# Designing a minibinder against a DUF5329 protein

The site on this DUF5329 family protein from Desulfocapsaceae mixes positively charged side chains, small hydrophobic patches and a serine-containing loop. The chemical problem for a 92-residue minibinder is to cover nonpolar surface while giving buried polar groups a substitute for water.

Target sequence: MKVFLLSLIFFATTTTNLAASENRANEEIDYLLNYISESGCTFIRNGKEYPSTKAAEHLQYKYGKVKNRIPDADTFIAKIASASSITRKQYEVQCGDERLPSGKWLKDALESFRLESRHS

Starting binder: DEEEEEEEEEEFEEEEDRNDDALYLLIVLIKTEIEELKEEMDRIPPRPIRRIRRRMRRMLRAVRRKRKISEADRELIKLIRKILKMLDKAED

All structures here are predicted, and every binding verdict is calculated from them rather than measured. Each mutant is compared with the baseline, the best design so far, and its mutations are dropped unless it replaces that baseline. Residues belong to the binder unless assigned to the target.

## Along helix 2

What does L25D do, early in helix 2?

Result: It is predicted to bind much more weakly. L25 rests against target V66, I70 and K79. Aspartate gains a salt bridge to target R69 but leaves I70 and K79, while neighboring packing loosens. The charge pair apparently cannot repay the lost hydrophobic cover.

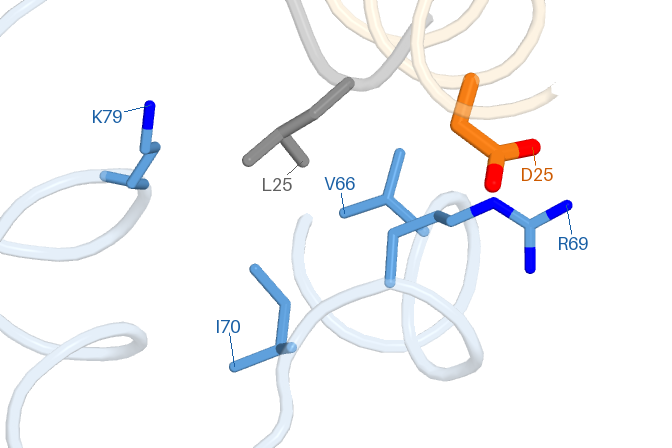
L25D beside target V66, R69, I70 and K79, with the old side chain gray, the new one orange and target residues blue. Each close-up shows one of several predicted models, with close polar atoms joined by dashes; the text counts only contacts that most of the models share.

How does E33Q+E36D fare, midway along the helix?

Result: The calculation strongly disfavors it and finds no reliable binding arrangement. In the baseline, E33 forms a salt bridge with target K62 and hydrogen bonds with target S84 and S85, while E36 bonds to target H58. Either the lost charge or the shorter reach could be responsible.

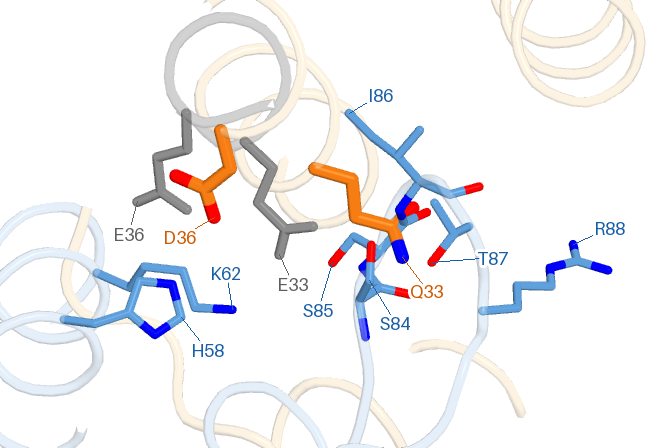
E33Q+E36D laid onto the earlier pose, near target H58, K62, S84 and S85.

What about Y24D+T32Y?

Result: The pair is expected to hurt. D24 adds a salt bridge to target R69, and Y32 spreads from target Y61 onto H58 and K62. However, E40 loses its bridge to target R45, and L29 and I34 lose packing. The larger ring may displace the helix, though it is not tested alone.

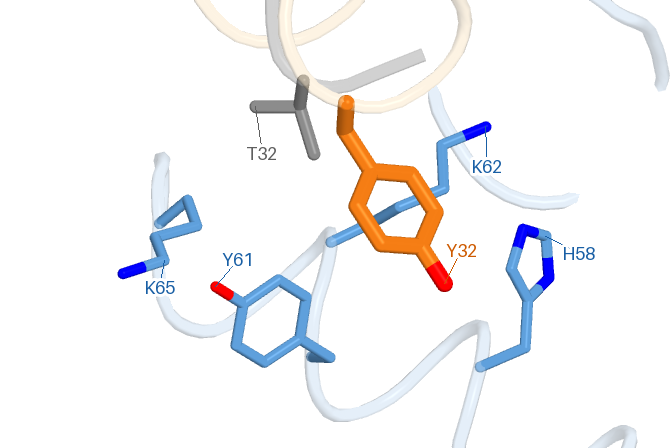
T32Y beside target H58, Y61, K62 and K65.

What happens with E33D?

Result: Predicted binding is essentially unchanged. The shorter acid lets go of target S84 but keeps the bridge to target K62 and hydrogen bonds to target S85. This suggests that the carboxylate matters more than its exact reach.

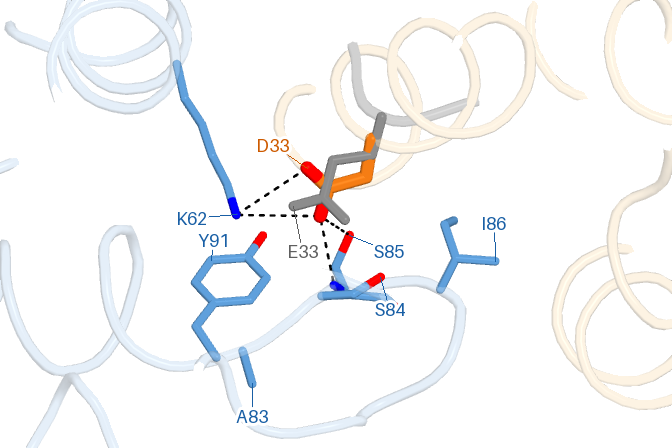
E33D beside target K62, S84, S85 and I86.

Does I34M+I44V, in helix 2 and the following loop, change anything?

Result: Expected affinity stays about level. Methionine takes over isoleucine's packing on target I86, and V44 gives up only a marginal contact there. E40 trades its bridge to target R45 for one to target K48.

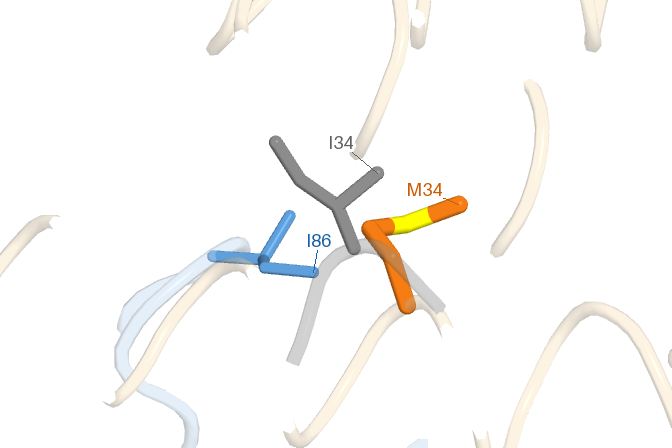
I34M beside target I86.

How does I27L+L29T compare?

Result: It is predicted to bind more tightly and becomes the baseline. Position 27 has no lasting target contact before or after. L29 packs against target V66 and I80, whereas T29 only grazes them and target K79 and S85. A small polar residue may suit the edge of the serine loop, but the contacts do not explain the gain or assign it to either mutation.

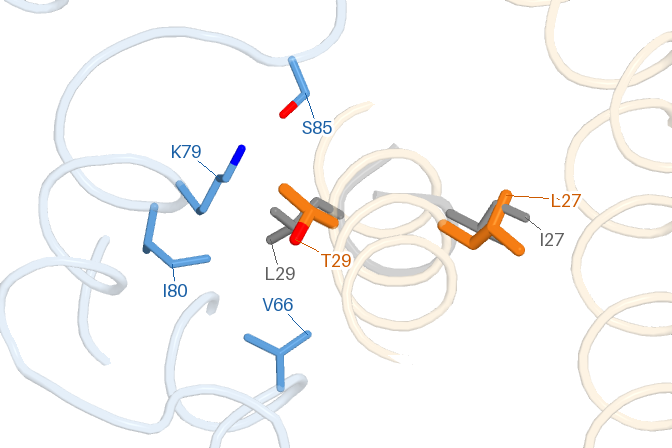
I27L+L29T with target V66, K79, I80 and S85.

What follows from Y24L+L25I?

Result: The calculation sees little difference. L24 still leans on target R69, and I25 keeps target I70 and K79 while exchanging V66 for R69. Unlike aspartate, isoleucine preserves nonpolar cover, which probably explains the tolerance.

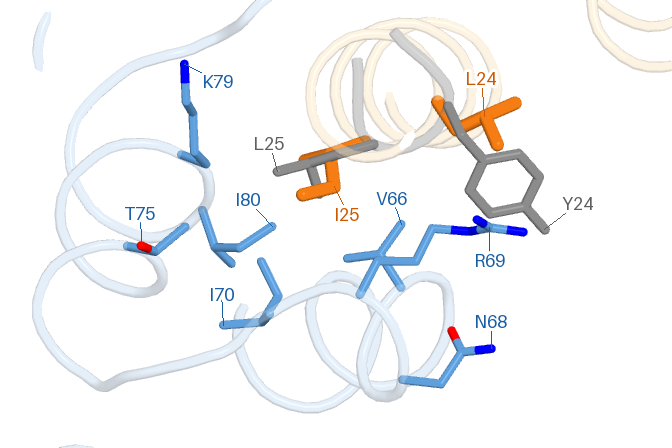
Y24L+L25I near target V66, R69, I70 and K79.

And T29V+E40A?

Result: These mutations are expected to reduce affinity. Valine contacts the target as lightly as threonine does but lacks its hydroxyl. Near the helix's end, alanine removes E40's bridge to target R45 and hydrogen bond to target Y50. That is the more visible loss, though either mutation may contribute.

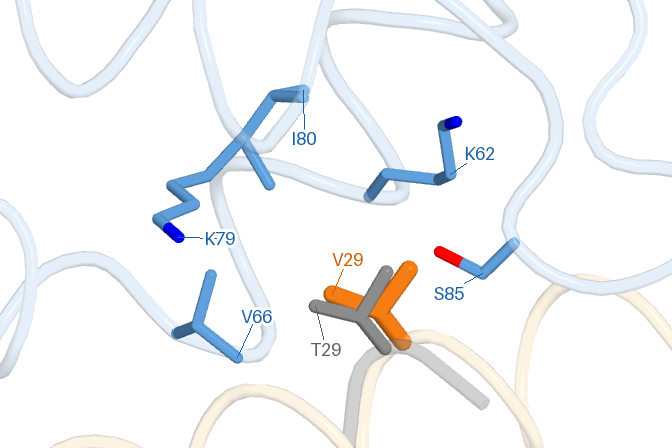
T29V near target K62, V66, I80 and S85.

## Helix 3 and the interface margins

What does P48E do in helix 3?

Result: It is favored by the calculation and joins I27L+L29T in the baseline. Proline lies against target I86 and T87, while glutamate makes no steady contact. Elsewhere, T29 gains packing on target K62 and a hydrogen bond to target S85, I30 settles against that serine, and R51 leaves the like-charged target R88. The benefit seems indirect, through a reseating of the binder.

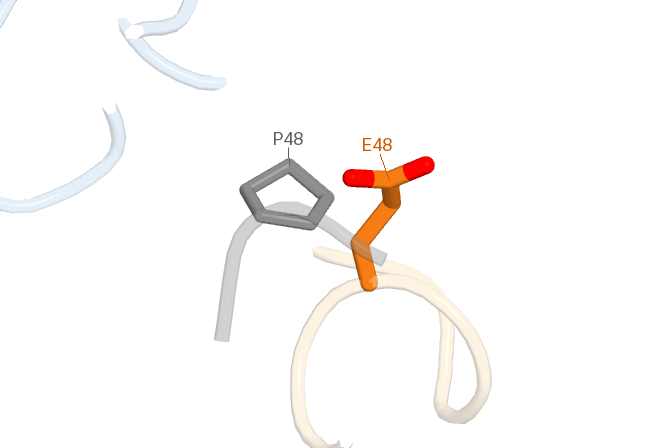
P48E with the old binder laid onto the new pose and no target residue close enough to draw.

Does D1S matter, at the N-terminus?

Result: It is expected neither to help nor to hurt. Neither residue holds a target contact, so this charge appears dispensable.

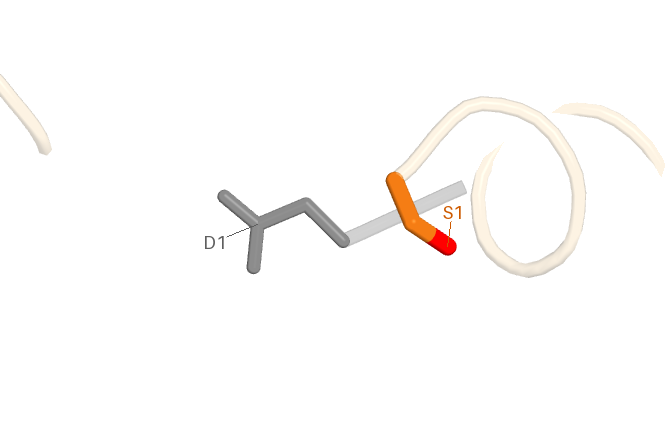
D1S, with no target residue close enough to draw.

How does D21N+L26H perform, early in helix 2?

Result: It is predicted to impair binding severely. D21's salt bridge to target R69 becomes a hydrogen bond, while H26, like leucine, only brushes target S85. T29 loses its bond to that serine, and I30 and L37 leave target I86. Both the missing charge and the shifted packing could matter.

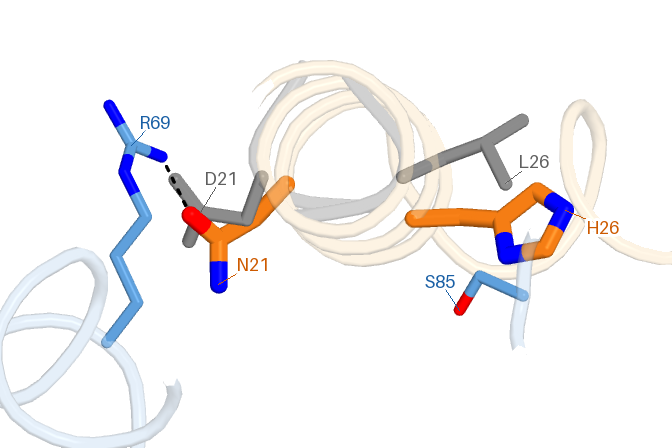
D21N+L26H with target R69 and S85.

What about L26H+R43I, toward opposite ends of helix 2?

Result: Much weaker binding is predicted. H26 presses closer to target S85, and I43 abandons arginine's contacts with target G47 and K48. T29's hydrogen bond disappears again, casting suspicion on the shared histidine without isolating it.

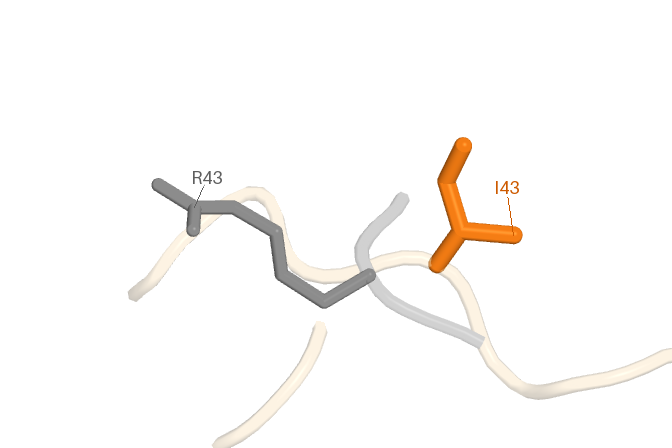
R43I with the old binder laid onto the new pose and no target residue close enough to draw.

What is the effect of R55L in helix 3?

Result: It is expected to reduce affinity sharply. R55 lies against the like-charged target R88 but also hydrogen-bonds to the target S85 backbone. Leucine loses both contacts, and I30 and L37 slip off target I86. Arginine's grip on the loop apparently outweighs any repulsion.

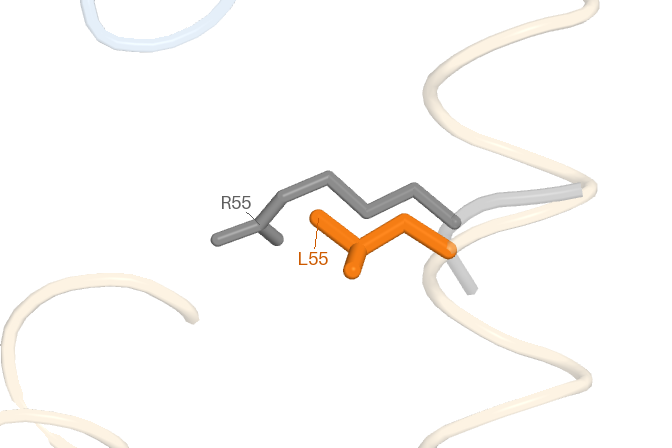
R55L with the old binder laid onto the new pose and no target residue close enough to draw.

How does I30T+R51M, spanning helices 2 and 3, fare?

Result: The calculation heavily disfavors it. T30 retains little of isoleucine's packing on target S85 and I86, and methionine cannot replace R51's hydrogen bond to the target T87 backbone. Both loosen the hold on one loop, in unknown proportions.

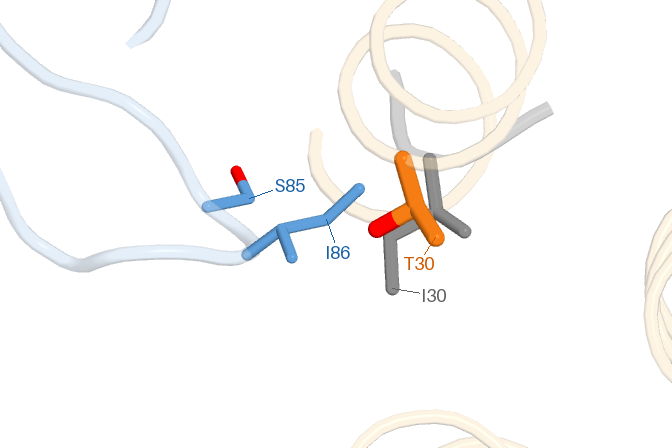
I30T beside target S85 and I86.

## The acidic face and its surroundings

What does E33S+E36I do in helix 2?

Result: It is expected to hurt badly, and no dependable pose emerges. Neither replacement can reproduce the baseline's salt bridges, from E33 to target K62 and from E36 to target R45. Losing both acids probably undermines the center of the interface.

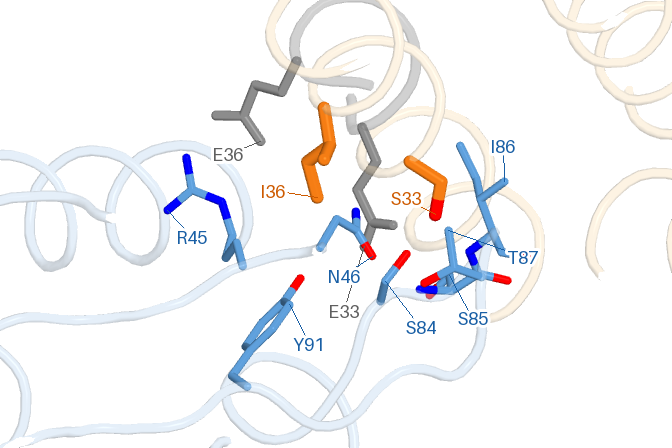
E33S+E36I laid onto the earlier pose, near target R45, S84, S85 and I86.

What about E39I, further along?

Result: A large drop in affinity is predicted. E39 only skims target K48, so direct contacts explain little. With isoleucine, E36's bridge to target R45 and I30's packing on target I86 vanish, suggesting an indirect effect.

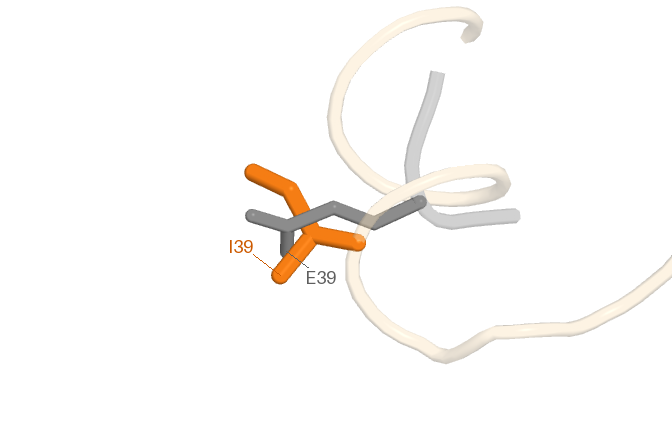
E39I with the old binder laid onto the new pose and no target residue close enough to draw.

How does A22D+R55L, in helices 2 and 3, compare?

Result: It is predicted to bind far more weakly. D22 gains just a glancing contact with target K79, while L55 again forfeits the bond to the target S85 backbone. R55L alone incurs a large penalty, and the added acid does not rescue it.

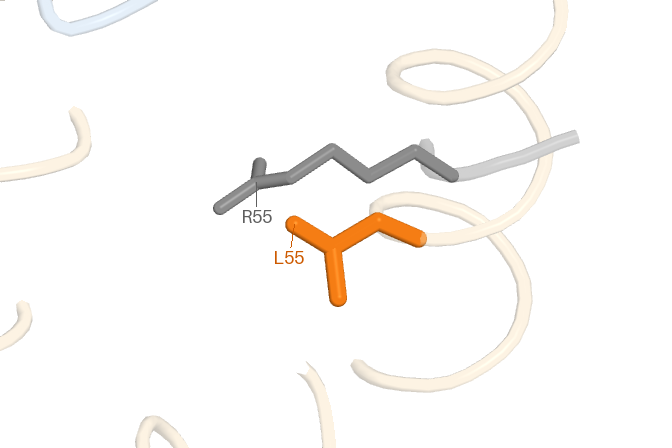
R55L with the old binder laid onto the new pose and no target residue close enough to draw.

What happens with E11R+E39A, in helices 1 and 2?

Result: The pair is predicted to impair binding. Position 11 stays clear of the target, A39 loses the faint contact with target K48, and E40's bridge to target R45 breaks. Both mutations make the binder more positive, plausibly a poor match for this basic site.

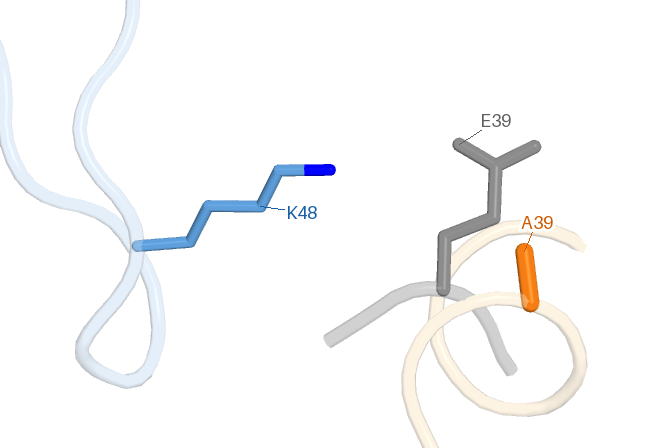
E39A near target K48.

And R18K+E33Q, also in helices 1 and 2?

Result: It is strongly disfavored, with no trustworthy pose calculated. R18 has no steady target contact and lysine keeps its charge, whereas glutamine cannot form E33's bridge to target K62. Although never isolated, loss of charge at 33 accompanies every unresolved pose.

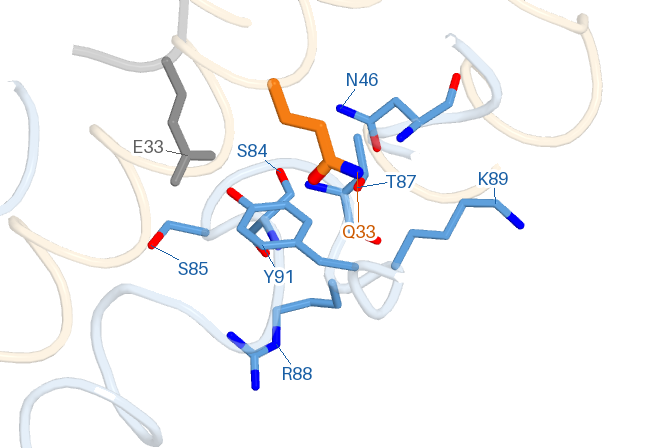
E33Q laid onto the earlier pose, near target S84, S85, T87 and R88.

## What this target wants

The best design carries I27L+L29T+P48E. It is predicted to bind much more tightly than the start, through a confidently modelled interface.

Final binder: DEEEEEEEEEEFEEEEDRNDDALYLLLVTIKTEIEELKEEMDRIPPREIRRIRRRMRRMLRAVRRKRKISEADRELIKLIRKILKMLDKAED

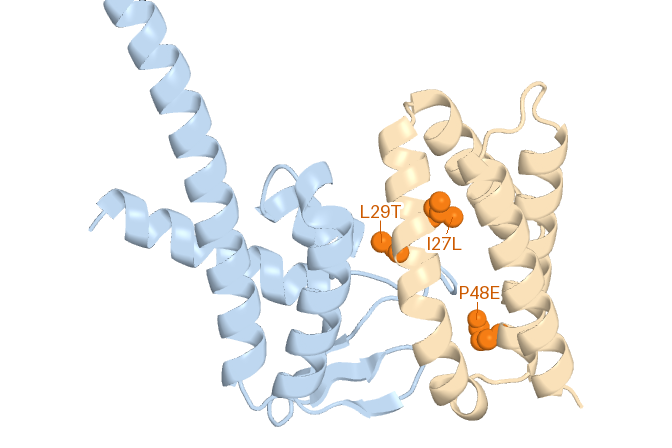
The final complex, with the target pale blue, the binder pale orange and side chains that differ from the start as orange spheres.

The predictions favor a helix 2 that combines acids with hydrophobic cover. Position 33 wants a carboxylate, glutamate or aspartate, between target K62 and the serine loop. Position 25 wants leucine or isoleucine against target I70 and K79. With less certainty, the calculations support keeping D21 opposite target R69, and E36 and E40 opposite target R45.

Around the target's S85–T87 loop, they favor R55 for backbone hydrogen bonding and glutamate over proline at 48. T29, I30 and R51 also appear useful, on evidence from paired mutations.

They argue against aspartate at 25, a neutral residue at 33, leucine at 55, isoleucine at 39 and possibly histidine at 26. An added salt bridge or a larger side chain need not improve predicted binding when neighboring contacts are lost.